Tuning a nanobody against a Dermabacter DUF2087 protein

The target, a DUF2087 domain-containing protein from Dermabacter: MTATAHARNTDPHTSHEAAATVKVTRNRLALLTFIKTSMPRQFTDKQLVAAYTKAQGRPGVPEQAESGIRTRRKELADANLLHNIGTVRNGRRPEQLWEVAA

The starting nanobody: EVQLVESGGGLVQPGGSLRLSCAASDYSISFDIMGWYRQAPGKGREFVAAIDSGGNTLYADSVKGRFTISRDNSKNTVYLQMNSLRAEDTAVYYCAAMSLDDPDKDYWGQGTQVTVSS

Here is the predicted structure of the unmutated complex.
Amino acid sequence: MTATAHARNTDPHTSHEAAATVKVTRNRLALLTFIKTSMPRQFTDKQLVAAYTKAQGRPGVPEQAESGIRTRRKELADANLLHNIGTVRNGRRPEQLWEVAA
Amino acid sequence: EVQLVESGGGLVQPGGSLRLSCAASDYSISFDIMGWYRQAPGKGREFVAAIDSGGNTLYADSVKGRFTISRDNSKNTVYLQMNSLRAEDTAVYYCAAMSLDDPDKDYWGQGTQVTVSS
């Protein structure tokens, strides 16, 4: 048995599915950290998208499209890392209000 | 040369436990996301667990509550504690180091076999 290090995400042992899940994993954890360090305790998706978009490109804040940010937020909520704490009205439509789970 | 070396795999009965380790050399893992992925025969490589530099963790639904990822930056090592193992956990488990800012800096280990069989 030969121990061999793999050095790149384009390594022939890596599938397209593994590469896609690496990107999603990276973006989800980056968003969670951004929420914990840079958002008010309670926030809406509009507020999150605006703040993240303004900050992305800085170290630790990889670029994500608006739809990606919303999808990652949903995944964090589905994993019980964020809680829905009600709705607010910021116009004609109510918006969901989120906070980090304890 | 950067190396990630997995260890701790083996044969175990259903309901058993294993602890996987991934030691990095020539590369500090302190600022990366560290993760575990697995690949069963005939299937694609799938996400198992990840931990970032701040200790935040993610788990696949299929392992949540049974597996625990942890890291020890002083030993440049990440771990996967696998409890309540099932036959469907049988796979080659791969360690990955994932950069937040540069996807071309992702590193993978060679894998360690985990077999859960009666």

The site was a largely helical face of the target, where Val22, Thr25, Leu29 and Leu32 offered packing surface among the basic Arg26, Arg28 and Lys36, with the loop around Pro59 and Gly60 to one side. The nanobody met it with all three complementarity-determining regions (CDRs) and framework residues including Tyr37, Phe47 and Trp108. Numbering runs sequentially along each chain, without an antibody scheme.

Every structure and binding effect here came from computation, not experiment. Each mutant was built on the running best, and its changes were carried forward only if it did better.

1. The interaction made by the P103E mutant was predicted to gain strength over the starting design. Pro103 in CDR3 had only grazed the target's Arg26, whereas glutamate formed a salt bridge with it. Pairing an acid with this arginine probably explained the gain, and Glu103 was carried forward.

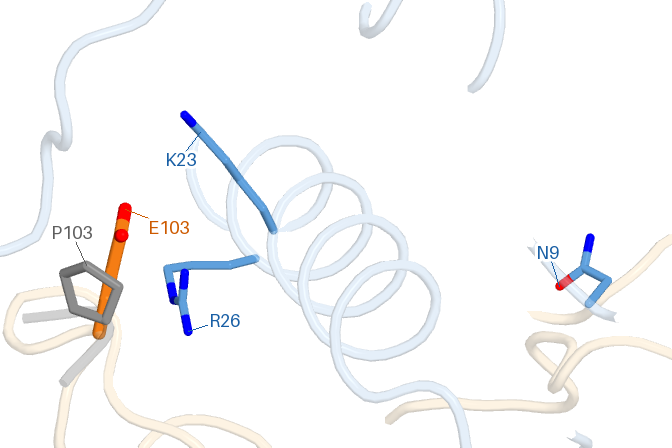
P103E with target residues Asn9, Lys23 and Arg26, showing the old side chain in gray, the new one in orange and the target's residues in blue. In every panel, a dashed line is a polar contact in that particular model; some don't hold up in repeat predictions, and the text doesn't count them.

2. With D101V, the binder's predicted affinity fell. Asp101 in CDR3 had packed against the target's Pro59 and hydrogen-bonded to the backbone of Gly60. Valine, whose side chain cannot hydrogen-bond, held no lasting contact. The binder shifted, gaining contacts elsewhere, but its Leu100 left the target's Ala30.

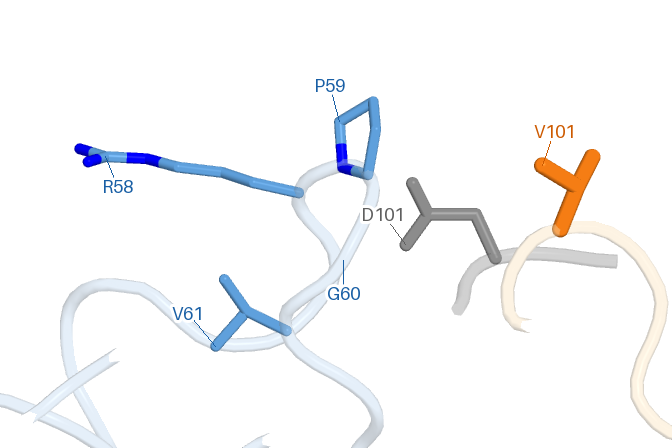
D101V beside the target loop from Arg58 to Val61.

3. For L58Y, modelled binding went down sharply. Leu58 in CDR2 had rested on the target's Arg28 and Leu29, and with tyrosine no reliable binding arrangement emerged. The longer, rigid ring may not have fitted where leucine lay against the helix.

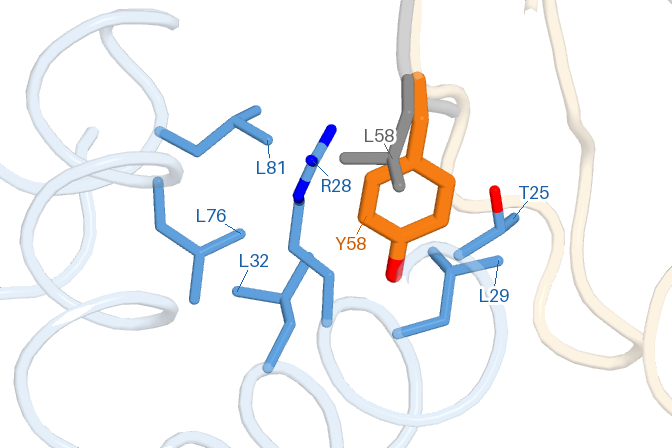
L58Y laid onto the earlier design's pose, with target residues including Arg28, Leu29 and Leu32.

4. D52N and M98V together appeared to impair predicted binding severely. Asp52 in CDR2 had brushed the target's Leu29 and Thr33, while Met98 in CDR3 had packed on its Val22. The mutant lost a charge and traded a long, flexible side chain for a short, branched one. It could not be placed with confidence, and the pair alone did not show which change mattered.

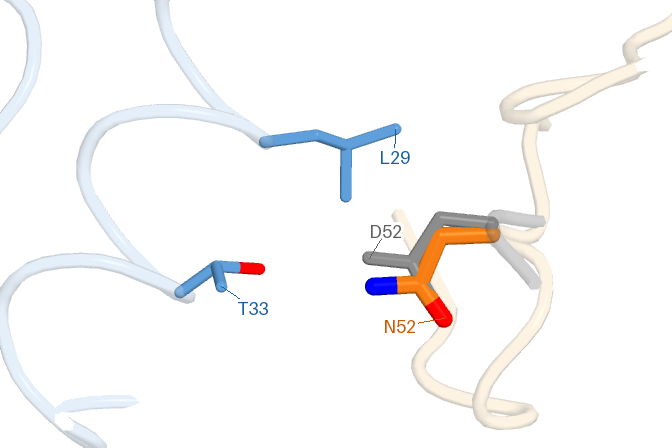
D52N laid onto the earlier design's pose, near target residues Leu29 and Thr33.

5. The N56Y mutant lost much of the running best's predicted strength. Asn56 in CDR2 had packed on the target's Leu32 and hydrogen-bonded to Lys36. Tyrosine left the complex without a dependable model, perhaps because its ring could not stand in for a compact amide.

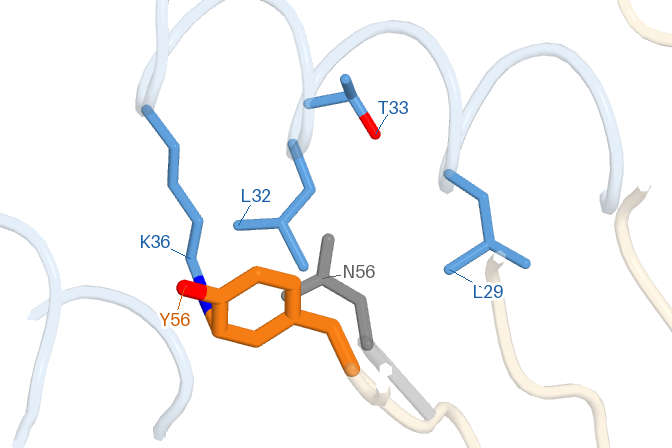
N56Y with target residues Leu29, Leu32, Thr33 and Lys36.

6. D101Q lowered the computed affinity. Glutamine could hydrogen-bond in principle, but it lost the aspartate's bond to the target's Gly60 and only skimmed Pro59. As the binder moved, its Leu100 exchanged the target's Ala30 for Arg26. Polarity alone did not seem sufficient at position 101.

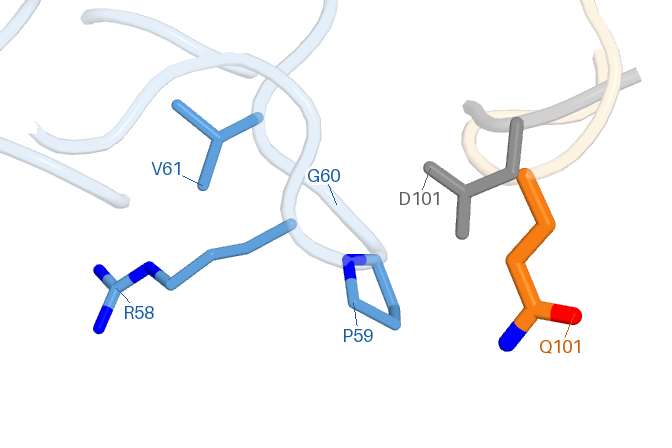
D101Q near target residues Pro59 and Gly60.

7. With D101E, predicted binding also went down. Glutamate preserved the charge, the packing on the target's Pro59 and the bond to Gly60, so its own contacts did not explain the loss. As with valine and glutamine, however, the binder shifted and its Leu100 came off the target's Ala30. Aspartate's particular length and charge may have suited this seating of CDR3.

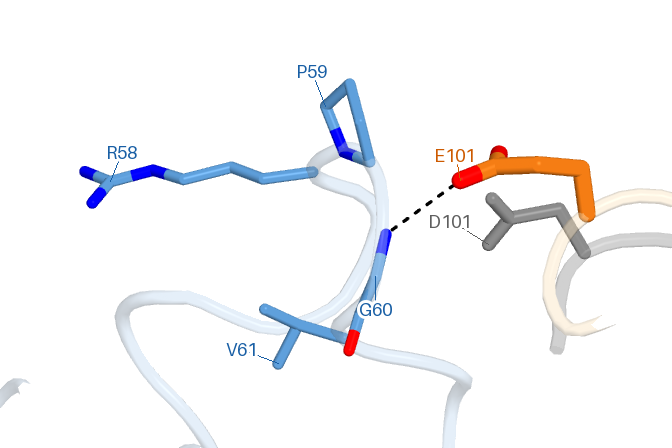
D101E against the target's Arg58, Pro59, Gly60 and Val61.

8. N56R appeared to weaken modelled binding greatly, leaving no trustworthy pose. Arginine put a long, positive side chain where asparagine had met the target's Leu32 and Lys36. Repulsion from the lysine was plausible, but neutral tyrosine had also fared badly, making size the simpler shared explanation.

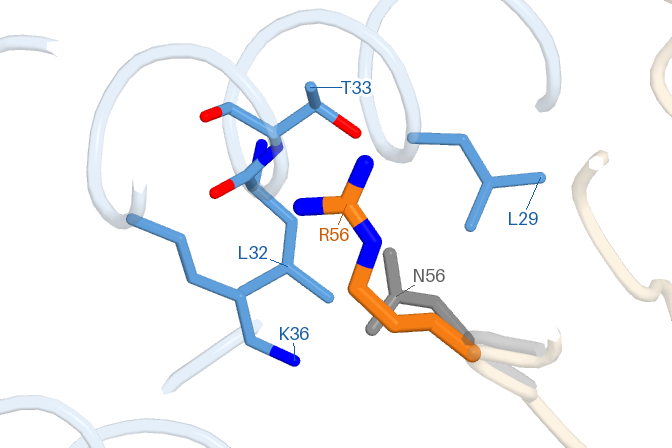
N56R laid onto the earlier design's pose, near target residues Leu32, Thr33 and Lys36.

9. The A50V mutant was predicted to lose strength against the running best. Ala50 in CDR2 had lain just within reach of the target's Thr25 and Leu29. Valine packed on Thr25, but the binder shifted and its Tyr37 lost the hydrogen bond to that threonine. The extra bulk probably displaced a more useful interaction than it supplied.

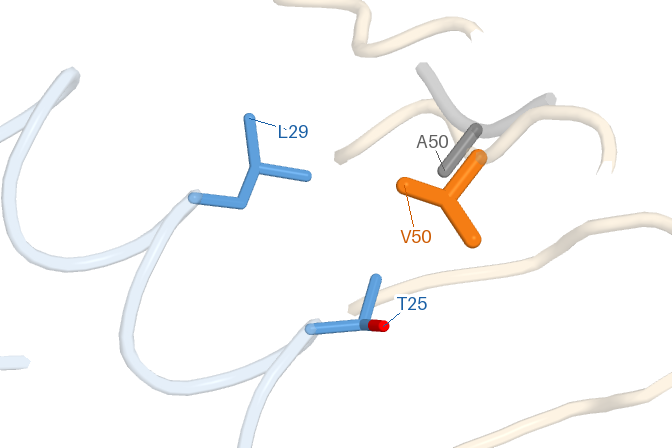
A50V beside target residues Thr25 and Leu29.

10. When D52N was made alone, predicted affinity fell. Asparagine hydrogen-bonded to the target's Thr33, which aspartate had hardly reached, but the binder moved and its Asn56 left the target's Leu32. Losing a negative charge near a basic surface may also have cost something. The drop was milder than in mutant 4, suggesting that M98V had added to that loss.

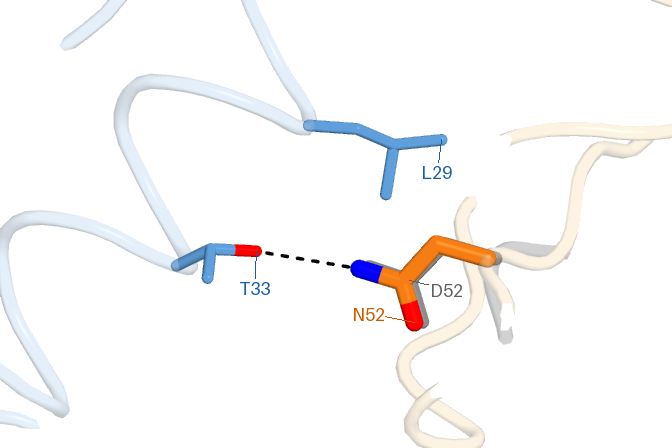
D52N with the target's Leu29 and Thr33.

11. For I33F with D106V, predicted binding went up. In CDR1, Ile33 had packed on the target's Arg26 and Leu29, and phenylalanine extended that coverage to Val22 and Thr25. In CDR3, position 106 gave up a salt bridge to the target's Arg26 and instead packed on Ala19 and Val22. The binder resettled, trading several other contacts. Broader nonpolar packing probably paid for the lost bridge, though neither change could take the credit alone. Both were carried forward.

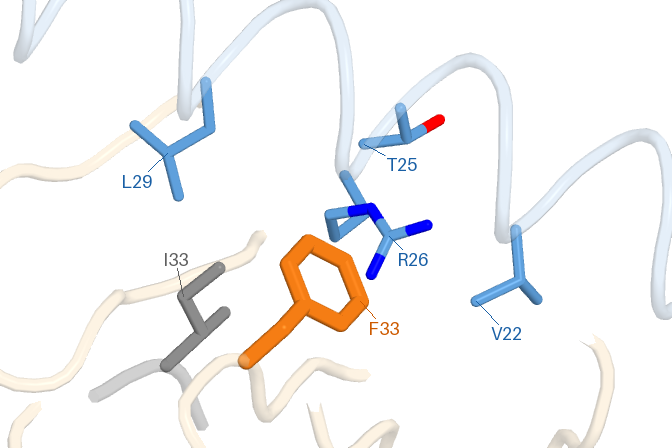
I33F against target residues Val22, Thr25, Arg26 and Leu29.

12. M98H with S99Y appeared to impair computed binding. Met98 had packed on the target's Val22 and Arg26; histidine kept Arg26 and hydrogen-bonded to it, but lost Val22. Neighboring position 99 made no persistent contact as either serine or tyrosine. The lost hydrophobic packing was a possible cause, but the pose shifted and the two changes were not separated.

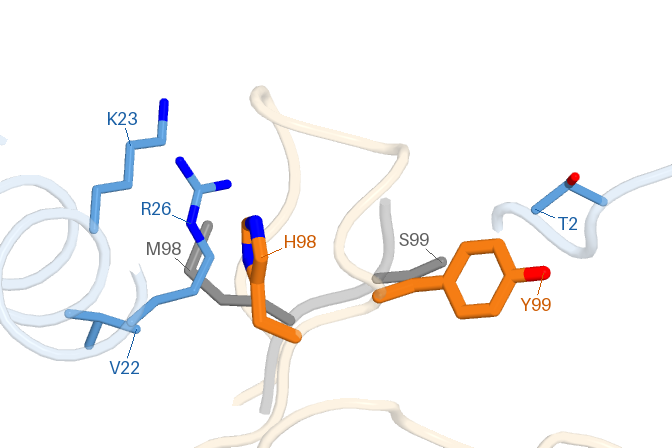
M98H and S99Y, with target residues including Val22, Lys23 and Arg26.

13. The I51W mutant made a weaker predicted interaction than the running best. Ile51 in CDR2 had scarcely touched the target's Leu29, and tryptophan found no stable contact. The binder shifted, losing the salt bridge from its Asp104 to the target's Lys23 and the bond from its Lys64 to the target's Ala79 backbone. Position 51 usually faces the nanobody core, so the large ring may have acted indirectly.

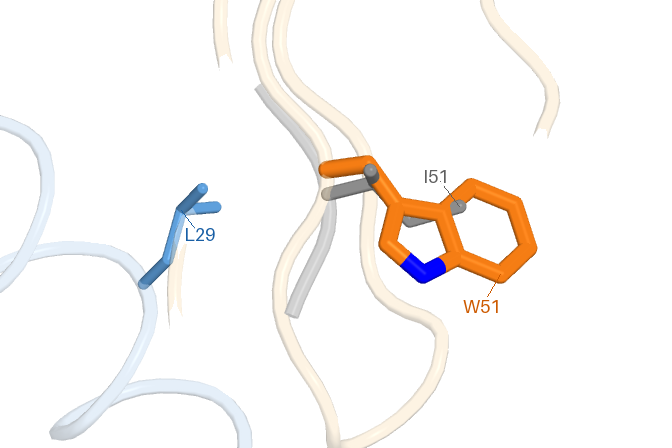
I51W near the target's Leu29.

14. F33L reduced the modelled affinity. Of the target residues covered by phenylalanine, leucine retained Arg26 but let go of Val22, Thr25 and Leu29. Hydrophobicity alone seemed insufficient here, and the breadth of the ring probably mattered.

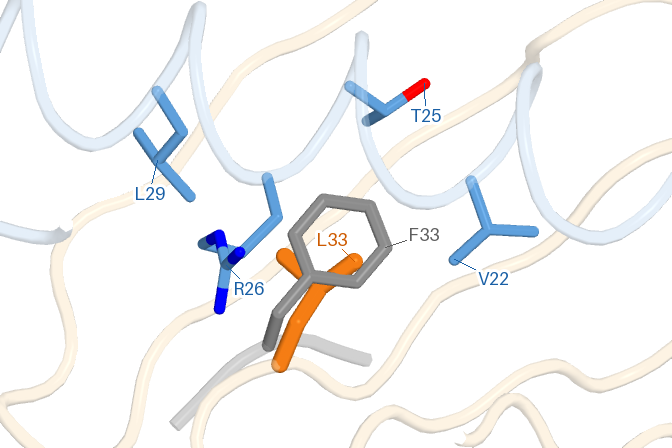
F33L with target residues Val22, Thr25, Arg26 and Leu29.

15. With D104G, predicted binding went down. Glycine removed the salt bridge from this CDR3 position to the target's Lys23, and the binder's Asn56 and Lys64 each lost a hydrogen bond. A new bridge from the binder's Asp32 to the target's Arg26 evidently did not compensate. Glycine may also have loosened the loop.

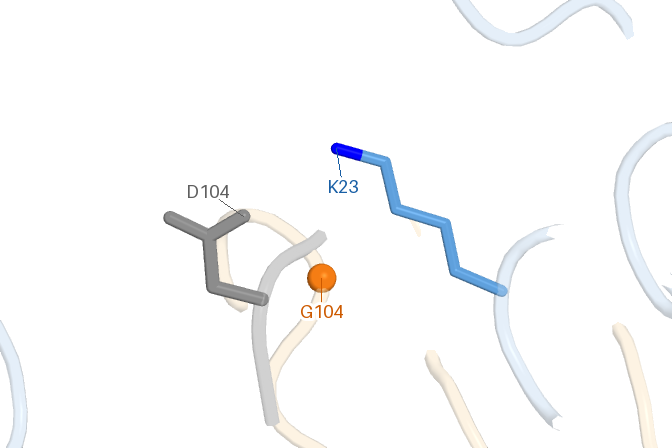
D104G beside the target's Lys23.

16. V106T appeared to damage predicted binding badly. Threonine kept valine's contact with the target's Val22 but lost Ala19, and the binder shifted. The side chains are almost the same shape, so the likely cost was putting a hydroxyl in place of a methyl against a nonpolar patch.

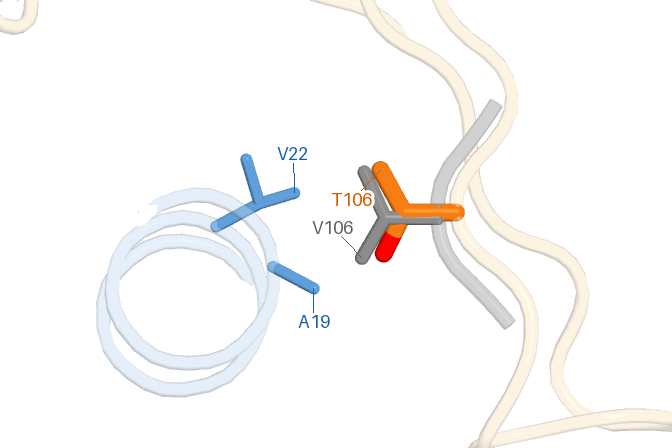
V106T against target residues Ala19 and Val22.

17. The F33Y mutant gained predicted strength over the running best. Tyrosine still packed on the target's Thr25, Arg26 and Leu29, and although it gave up Val22, it added a hydrogen bond to Thr25. In the adjusted pose, the binder's Glu103 bonded to the target's Glu63 backbone, and the backbone of its Asp104 to the target's Lys23. The hydroxyl probably helped by finding a polar partner while the ring kept most of its packing. Tyr33 was carried forward.

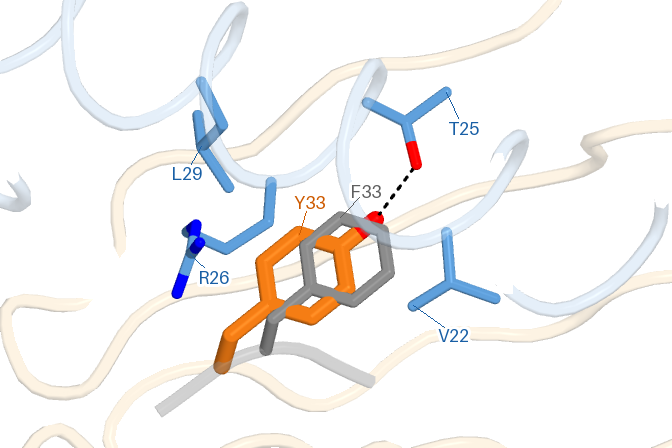
F33Y among target residues Val22, Thr25, Arg26 and Leu29.

18. With A96V and M98W together, computed affinity fell steeply. In CDR3, Ala96 had packed on the target's Val22, and Met98 on Val22, Lys23 and Arg26. Enlarging both left no credible pose. Crowding around the target's Val22 was a reasonable guess, but either change could have been responsible.

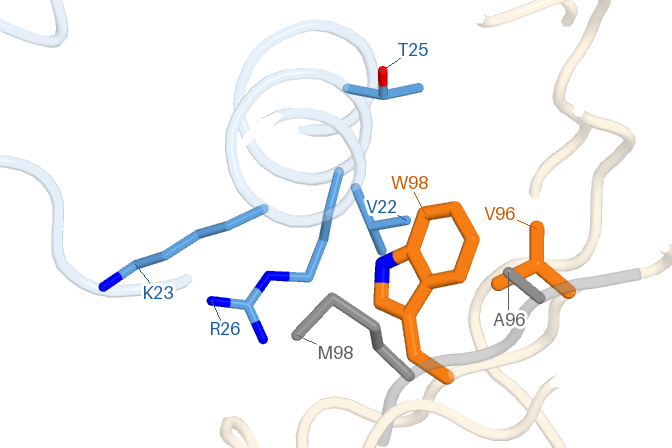
M98W and A96V with target residues Val22, Lys23, Thr25 and Arg26.

The best design overall was mutant 17, which differed from the start by I33Y, P103E and D106V. It had a confidently modelled interface and was predicted to bind far better than the starting nanobody.

Its sequence: EVQLVESGGGLVQPGGSLRLSCAASDYSISFDYMGWYRQAPGKGREFVAAIDSGGNTLYADSVKGRFTISRDNSKNTVYLQMNSLRAEDTAVYYCAAMSLDDEDKVYWGQGTQVTVSS

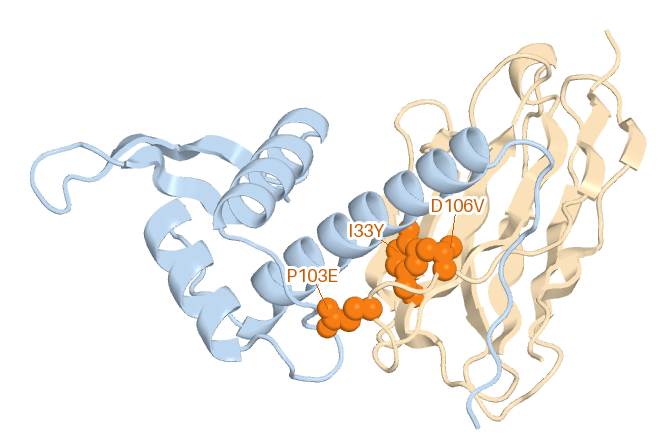
The final complex, with the target in pale blue, the binder in pale orange and the side chains that differ from the start as orange spheres.

For this target, the predictions favored close nonpolar packing along the helical face, supported by well-placed hydrogen bonds. Binder position 33 did best as an aromatic ring over the target's Thr25, Arg26 and Leu29, especially tyrosine, which joined the binder's Tyr37 in bonding to Thr25. The target's Ala19 and Val22 suited a nonpolar valine at binder position 106, with the binder's Ala96, Met98 and Trp108 also covering Val22. In CDR2, the preferred set was a small Ala50, Ile51, Asp52 and Asn56 toward the target's Thr33, and Leu58 on its Arg28 and Leu29.

The predictions also favored acids in CDR3: aspartate at 101, glutamate at 103 and aspartate at 104. Salt bridges may not have been the whole reason, since in the final model the binder's Glu103 and Asp104 bonded to the target's Arg26 and Lys23 through their backbones, Glu103 lay near the target's like-charged Glu63, and Asp101 was no longer among the contacts. The changes to avoid were added bulk in CDR2 or at 96 and 98 together, a polar group at 106, loss of the ring at 33, and removal of the acids at 52, 101 or 104.